The surface this nanobody covered on its target, a group 1 truncated hemoglobin from Gammaproteobacteria, was mostly helical, with a phenylalanine exposed among polar and charged side chains. All structures and binding outcomes here were computed, and none was measured.

Target sequence: MIKKLTCIAALFTGLACFNVAQADDYYQELGGKEGVEKIVDNFINEISFDQNIVKFFEGTDITRLREKLIEQFCHESGGPCEYTGDSMKDVHAGMKITKAEFNRVVELLQAAMDDAGTPQTAQNRLIRSLAPMRPDIIHQ

Starting nanobody: QLQLVESGGGLVQAGGSLRLSCTASGSNYAEGWFRQGPGKEREFVAYISSTGGRKYYADSVKGRFTISRDNAKNTLYLQMNSLKSEDTAVYYCAALPQRMSIEKVWGKGTRVTVSS

In silico complex, binder last:
């Protein structure tokens, strides 16, 4: 009886409601599967026409890159995906990416999301989720 | 097979204007302009995203050149104002033939000559 009432009380507390509200809209705010695919396709287009960034992608299997980016954004946003690619450190080993180049890639991703119509709050959440990867990308 | 055909090049005096066009065959669209001056490597001029929402320009042309597109006509434009002798080049449009490739398809080019 007490365990049942405690669970019910926890469901009515502001903490439980607060936590649920923070968790659930992010993948769908990106537009779900179709929205993430659009963002990734736009991002690859932006990269393809940036003269400073495209060099890092010459010789890359673009089909695989697309698949891994879709998985990554889906996973980071709380979607129903598992990231199956290499670690960020291993992927970027030997590239010697500068701070300026990293910042430009973030700008290209933001442009891709703008062009896909992604709400600014969802854009900010995605960028924030990817920010911890910066040390594994720069200077590698 | 995606094919790109540029037009609108020619001889113009410094300070003048030209409008370049690039018509794409098929369902794809051109997204960028590049140029190659005498004895120089091909360089970026301008980009417009596939939906038209994002535009970027080389610093040397900002404020003078405007990229645009008309998707109903499969046509990319470059409006070039306040032309300088340094703008003399062969201008190329570029497209990605498939979303899964970074290898660009190029048009044949259109020559722009800016006389003093």
């Amino acid at each position: 009886m007490i365990k049942k009432l405690t669970c019910i009380a926890a469901l009515f507390t502001g903490l439980a409601c607060f936590n649920v509200a923070q968790a659930d809209d992010y993948y769908q705010e990106l537009g779900g599967k179709e929205g993430v695919e659009k963002i990734v396709d736009n991002f690859i287009n932006e990269i393809s026409f940036d003269q400073n960034i495209v060099k890092f992608f010459e010789g890359t299997d673009i089909t695989r890159l697309r698949e891994k980016l879709i998985e990554q954004f889906c996973h980071e946003s709380g979607g129903p995906c598992e990231y199956t690619g290499d670690s960020m450190k291993d992927v970027h080993a030997g590239m010697k990416i500068t701070k300026a180049e990293f910042n430009r890639v973030v700008e290209l991703l933001q442009a891709a999301m703008d062009d896909a119509g992604t709400p600014q709050t969802a854009q900010n959440r995605l960028i924030r989720s990817l920010a911890p990867m910066r040390p594994d990308i720069i200077h590698q | 097979q995606l094919q790109l055909v540029e037009s609108g090049g020619g001889l113009v005096q410094a300070g003048g204007s030209l409008r370049l066009s690039c018509t794409a065959s098929g369902s794809n669209y051109a997204e960028g302009w590049f140029r190659q001056g005498p004895g120089k490597e091909r360089e970026f001029v301008a980009y417009i995203s596939s939906t038209g929402g994002r535009k970027y320009y080389a610093d040397s042309v900002k404020g003078r050149f405007t990229i645009s597109r008309d998707n109903a006509k499969n046509t990319l434009y470059l409006q070039m104002n306040s032309l300088k002798s340094e703008d003399t080049a062969v201008y190329y449009c570029a497209a990605l033939p498939q979303r899964m490739s970074i290898e660009k398809v190029w048009g044949k080019g259109t020559r722009v000559t800016v006389s003093s």

Residues were numbered sequentially along each chain, without an antibody numbering scheme. At the start, the binder's Glu31, Phe34, Tyr47, Leu96 and Lys104 gathered around target Phe49, while its Ser49 and Thr51 hydrogen-bonded to target Asp115.

## Mutant 1: positions 94 and 100

With phenylalanine in place of the binder's Ala94 and tryptophan in place of Met100, predicted binding was worse than at the start. Ala94 had only grazed target Phe49, and Met100 had rested against target Arg66. Both replacements added bulk that may have been hard to accommodate, but the mutant could not be placed reliably enough to tell. Neither edit was kept.

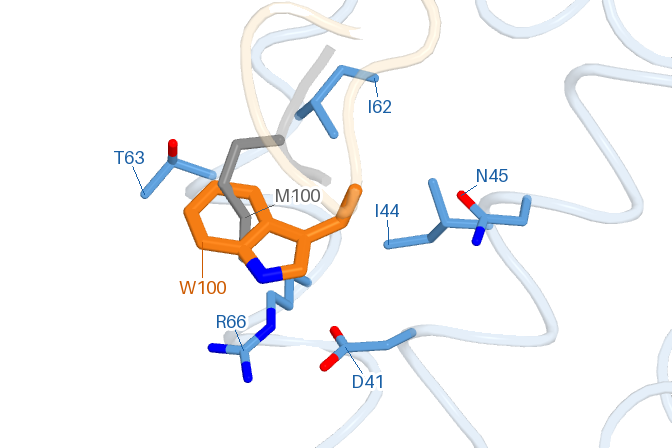
Tryptophan (orange) in place of Met100 (gray), with target residues in blue, including Ile62, Thr63 and Arg66. Only one of the repeated predictions is pictured each time, with dashes for its possible hydrogen bonds; the text counts only contacts that most of the models share.

## Mutant 2: positions 53 and 96

The predicted affinity with glutamate in place of Gly53 and tryptophan in place of Leu96 trailed far behind that of the starting design, which stayed. Gly53 had brushed target Asp115, and Leu96 had fitted against target Asn45, Ser48 and Phe49. No dependable complex emerged, so charge repulsion at the first site and crowding at the second remained conjectures.

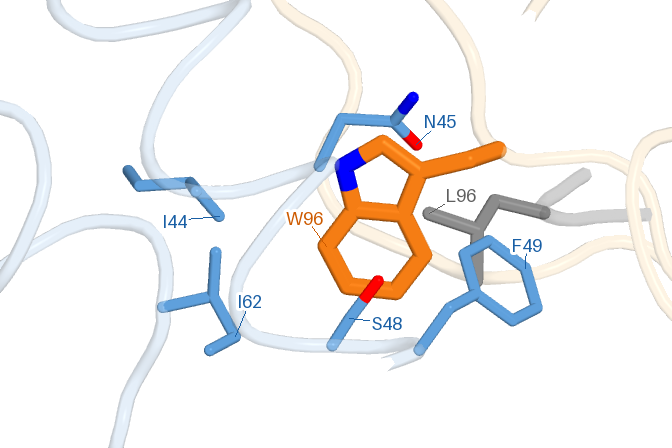
Tryptophan in place of Leu96, with target Asn45, Ser48 and Phe49.

## Mutant 3: positions 31 and 104

When the binder took on methionine in place of Glu31 and leucine in place of Lys104, the result was a large improvement in predicted binding. Both old side chains had lain against target Phe49. Met31 hardly reached that ring, while Leu104 packed against it and target Ser48, giving up the lysine's hydrogen bond to the Ser48 backbone. Removing charges from around an aromatic ring plausibly made it cheaper to bury, though neither edit was tested alone.

Elsewhere, binder Ala30 met target Asn45, and the backbones of binder Arg42 and Phe44 gained hydrogen bonds to target Gln51. Binder Tyr47 lost its hydrogen bond to target Glu46, and Thr51 its packing against target Asp115. This mutant became the best design so far, and both edits were carried forward.

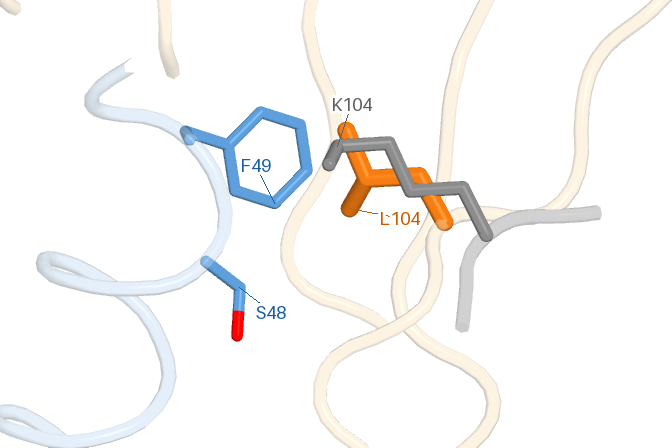
Leucine in place of Lys104, with target Ser48 and Phe49.

## Mutant 4: positions 31 and 47

Computed against the best design so far, tyrosine in place of Met31 with isoleucine in place of Tyr47 was strongly negative for binding. Tyr47 had spanned target Glu46 and Phe49, with Met31 at the edge of the latter. Isoleucine lacks tyrosine's reach and flat face, which may have mattered, but the new arrangement was too uncertain to read.

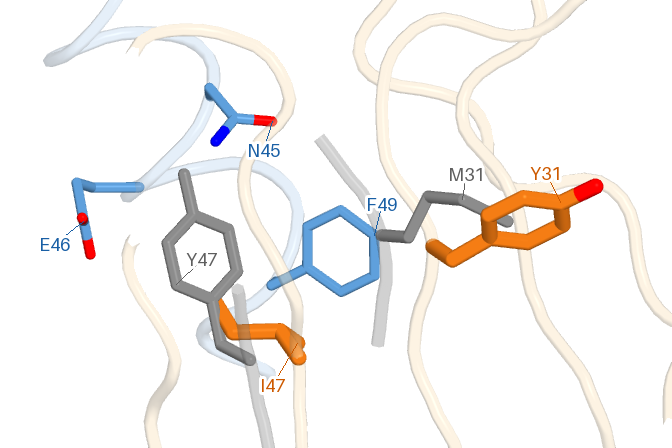
Isoleucine in place of Tyr47 and tyrosine in place of Met31, with target Asn45, Glu46 and Phe49.

## Mutant 5: positions 54 and 96

With lysine in place of Arg54 and threonine in place of Leu96, modelled binding was far worse. Lys54 still lay against target Ala111 and Asp115, but formed a salt bridge with target Asp114 instead of Glu46. Thr96 only skimmed target Asn45 and Ser48, where leucine had packed. Either the redirected charge or the thinner packing could have been responsible, and a new contact between binder Ala30 and target Phe49 did not compensate.

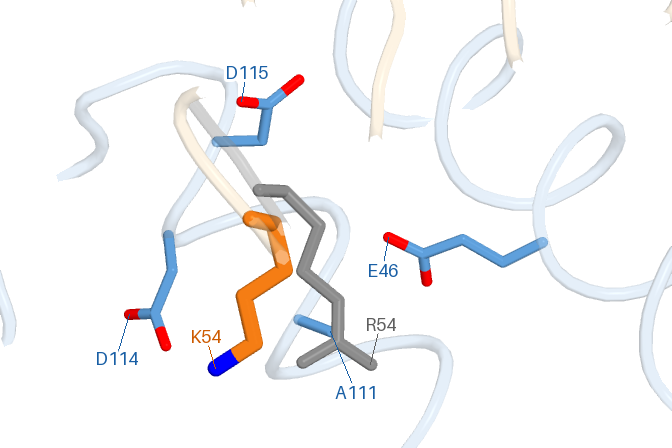
Lysine in place of Arg54, with target Glu46, Ala111, Asp114 and Asp115.

## Mutant 6: positions 47 and 49

The affinity expected from valine in place of Tyr47 and asparagine in place of Ser49 fell far below that of the best design so far. Val47 reached target Phe49 but no longer Glu46, and Asn49 found no stable partner where serine had hydrogen-bonded to target Asp115. The backbone bonds to target Gln51 also vanished as binder Ala30 met target Phe49, suggesting that the nanobody had shifted.

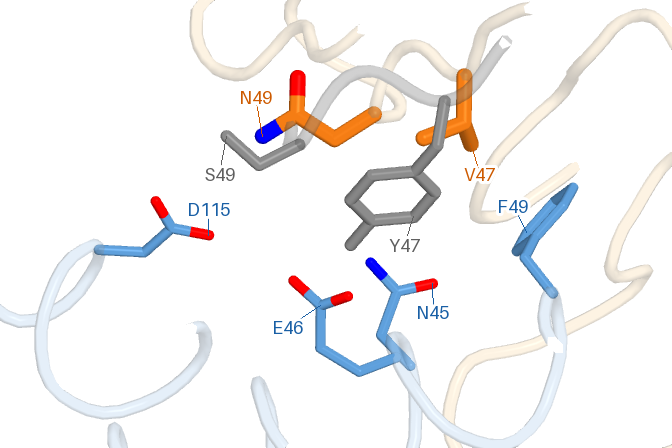
Valine in place of Tyr47 and asparagine in place of Ser49, with target Glu46, Phe49 and Asp115.

## Mutant 7: positions 30 and 31

Giving the binder valine in place of both Ala30 and Met31 brought a large loss of predicted binding. Ala30 had sat against target Asn45, and Met31 had lightly touched target Phe49. Valine branches close to the backbone and may have fitted poorly here, though there was no trustworthy model of the complex to confirm it.

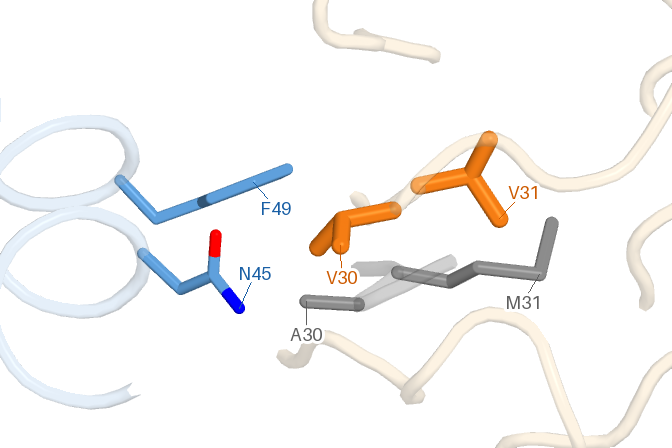
Valine in place of both Ala30 and Met31, with target Asn45 and Phe49.

## Mutant 8: positions 94 and 100

For leucine in place of Ala94 and asparagine in place of Met100, the computed comparison with the best design so far was strongly negative. Asn100 kept methionine's contact with target Thr63 but not with Arg66. Leu94 touched target Phe49 as faintly as alanine had, while binder Phe34 came away from that ring. The larger residue at 94 may therefore have disturbed its neighbours without adding useful surface.

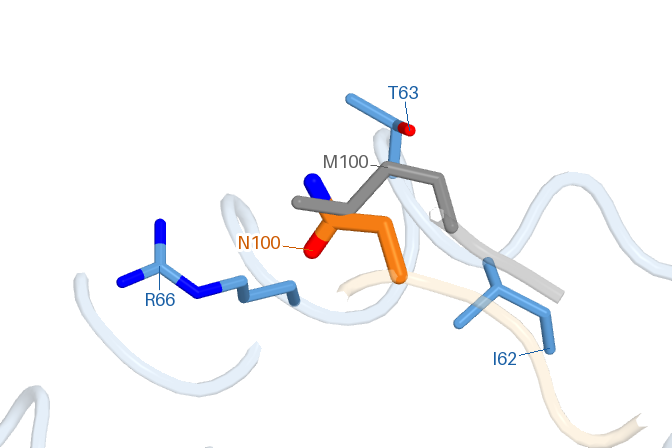
Asparagine in place of Met100, with target Ile62, Thr63 and Arg66.

## Mutant 9: positions 100 and 101

With isoleucine in place of Met100 and phenylalanine in place of Ser101, predicted binding was worse. Position 100 traded packing against target Thr63 and Arg66 for a hydrogen bond between its backbone and that of target Ile62. Phe101 spread over target Gly59, Thr60 and Asp61, whereas serine had scarcely met Ile62. These contacts looked reasonable and did not explain the decline.

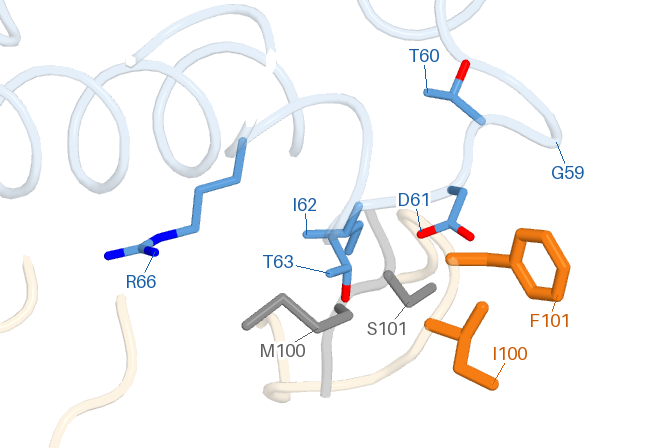
Isoleucine in place of Met100 and phenylalanine in place of Ser101, with target Gly59 through Thr63 and Arg66.

## Mutant 10: positions 47 and 104

The modelled affinity with histidine in place of Tyr47 and asparagine in place of Leu104 lagged far behind that of the best design so far. Both old residues had pressed on target Phe49, with the tyrosine also covering target Glu46 and the leucine target Ser48. The mutant had no convincing placement, but smaller, more polar side chains would plausibly cover the ring less well.

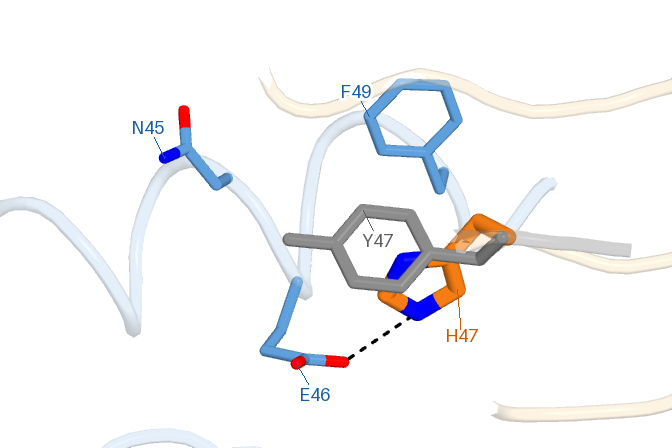
Histidine in place of Tyr47, with target Asn45, Glu46 and Phe49.

## Mutant 11: positions 54 and 94

When the binder took on tyrosine in place of Arg54 and leucine in place of Ala94, predicted binding dropped sharply. Tyr54 lay across target Ala111, Asp114 and Asp115 but, being uncharged, could not replace the salt bridge to target Glu46. Leu94 again only grazed target Phe49. The lost bridge echoed mutant 5 and the leucine echoed mutant 8, so either edit could have contributed.

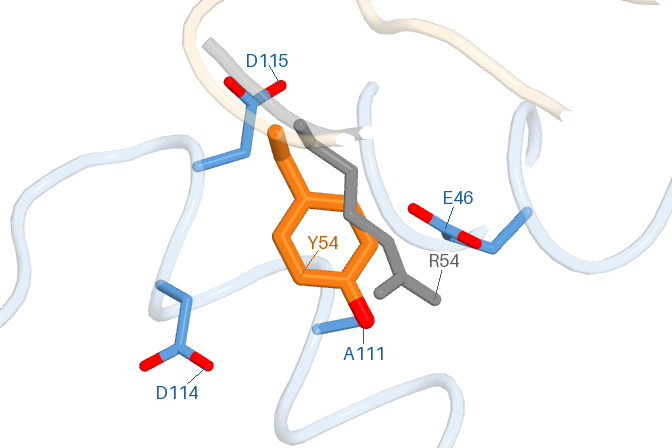
Tyrosine in place of Arg54, with target Glu46, Ala111, Asp114 and Asp115.

## Mutant 12: positions 100 and 101

Computed against the best design so far, still mutant 3, aspartate in place of Met100 with threonine in place of Ser101 was positive for binding. Asp100 gave up methionine's packing against target Thr63 and Arg66 and merely brushed Ile62 and Thr63. Thr101 kept serine's faint touch on target Ile62 and also skimmed Ile44 and Ser48. Such light contacts did not explain the gain, although a negative charge in the vicinity of target Arg66 may have helped. Both edits were carried forward in the new best design so far.

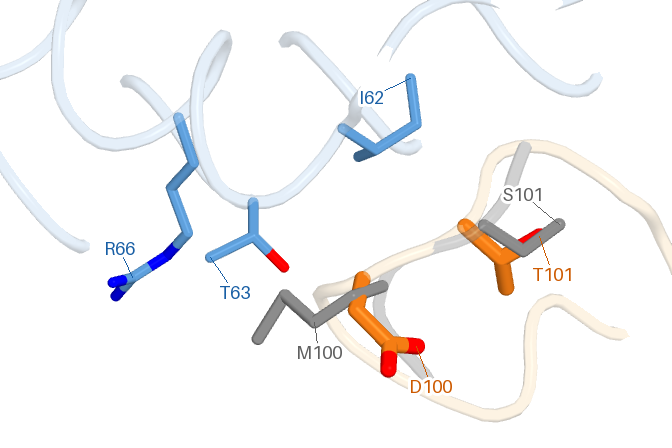
Aspartate in place of Met100 and threonine in place of Ser101, with target Ile62, Thr63 and Arg66.

## Mutant 13: positions 47 and 51

With lysine in place of Tyr47 and arginine in place of Thr51, expected binding was far worse. Lys47 stayed on target Phe49, left Asn45 and formed a salt bridge with Glu46, but binder Arg54 lost its own bridge to that glutamate. Arg51 gave up threonine's hydrogen bond to target Asp115 and lay beside target Lys38, probably a repulsive pairing. Contacts shifted elsewhere too, with binder Phe44 losing its backbone bond to target Gln51.

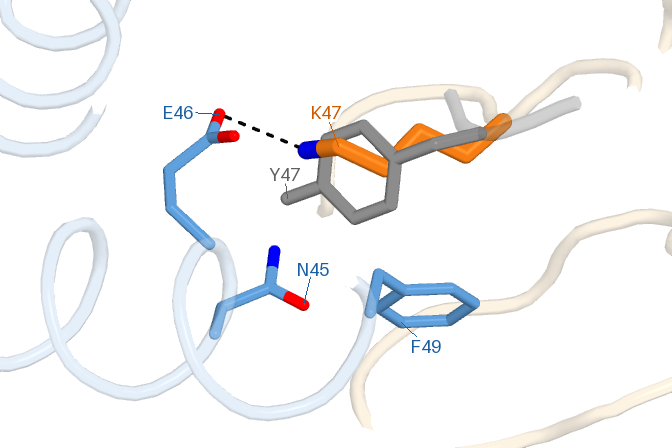
Lysine in place of Tyr47, with target Asn45, Glu46 and Phe49.

## Mutant 14: positions 47 and 99

The predicted affinity with asparagine in place of Tyr47 and lysine in place of Arg99 fell far short of the best design so far. Lys99 preserved the salt bridge to target Asp41, though not arginine's packing against Asp41 and Arg66. Asn47 touched target Phe49 but neither Asn45 nor Glu46. As in mutant 13, binder Ala30 moved from target Asn45 to Phe49 and binder Phe44 lost its backbone bond, hinting that the tyrosine helped seat the nanobody.

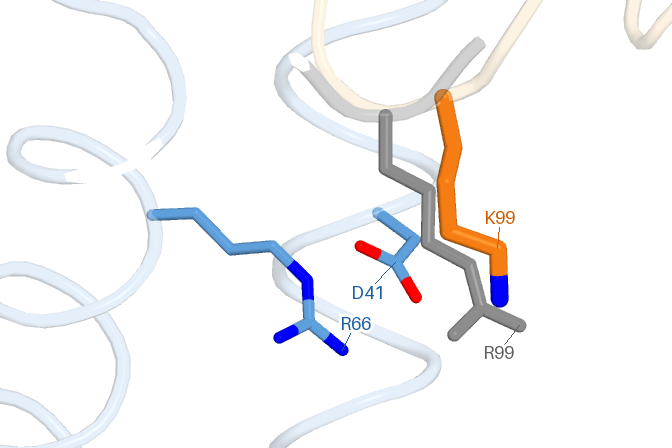
Lysine in place of Arg99, with target Asp41 and Arg66.

## Mutant 15: positions 102 and 104

Giving the binder leucine in place of Ile102 and tyrosine in place of Leu104 resulted in a loss of modelled binding. Ile102 had nestled among target Ser48, Val54, Phe57 and Ile62, whereas its isomer leucine reached only Ile62, suggesting that shape mattered. Tyr104 stayed against target Phe49 and hydrogen-bonded to the Ser48 backbone, but the binder's hydrogen bonds to target Gln51 and Arg104 disappeared.

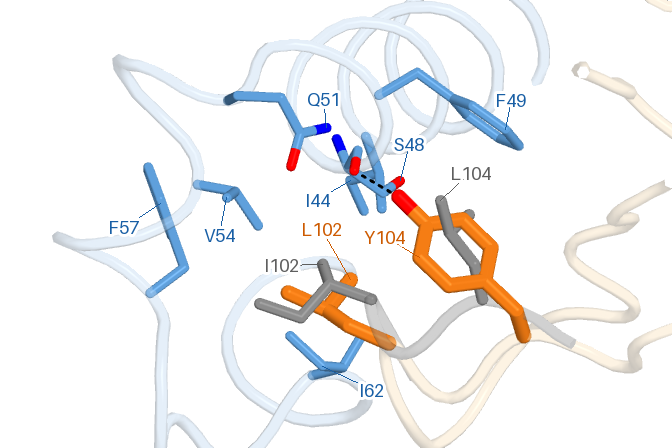
Leucine in place of Ile102 and tyrosine in place of Leu104, with target Ser48, Phe49, Val54, Phe57 and Ile62.

## The overall best design

Mutant 12 ranked highest, with predicted binding far better than the start. It carried methionine in place of Glu31, aspartate in place of Met100, threonine in place of Ser101 and leucine in place of Lys104, and its interface was modelled with confidence.

Final nanobody: QLQLVESGGGLVQAGGSLRLSCTASGSNYAMGWFRQGPGKEREFVAYISSTGGRKYYADSVKGRFTISRDNAKNTLYLQMNSLKSEDTAVYYCAALPQRDTIELVWGKGTRVTVSS

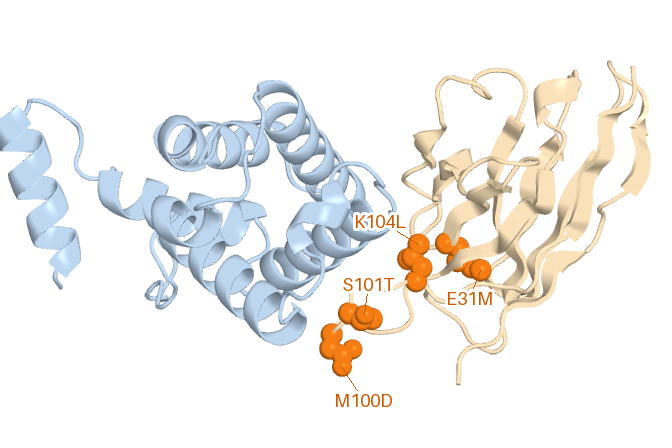
The whole final complex, with the target pale blue, the binder pale orange and the side chains that differ from the start as orange spheres.

## What this target wanted from a binder

Because edits came in pairs, the preferences at single positions remained inferences. The predictions favored uncharged, largely hydrophobic surroundings for target Phe49, supplied by binder Phe34, Tyr47 and Leu104, with Met31 at the margin. Every mutant that replaced Tyr47 fared far worse. Nearby, they favored leucine at binder position 96 against target Asn45 and Ser48, and isoleucine at 102 against target Val54, Phe57 and Ile62.

Around this core, the favored design paired binder Arg54 with target Glu46 and binder Arg99 with target Asp41. The small hydroxyl side chains of binder Ser49 and Thr51 held target Asp115, and the binder's backbone held target Gln51. At binder positions 100 and 101, a small polar pair did better than a bulky hydrophobic one. The predictions argued against enlarging binder Ala30 or Ala94, putting charge back beside target Phe49, or accepting a new contact at the cost of established ones.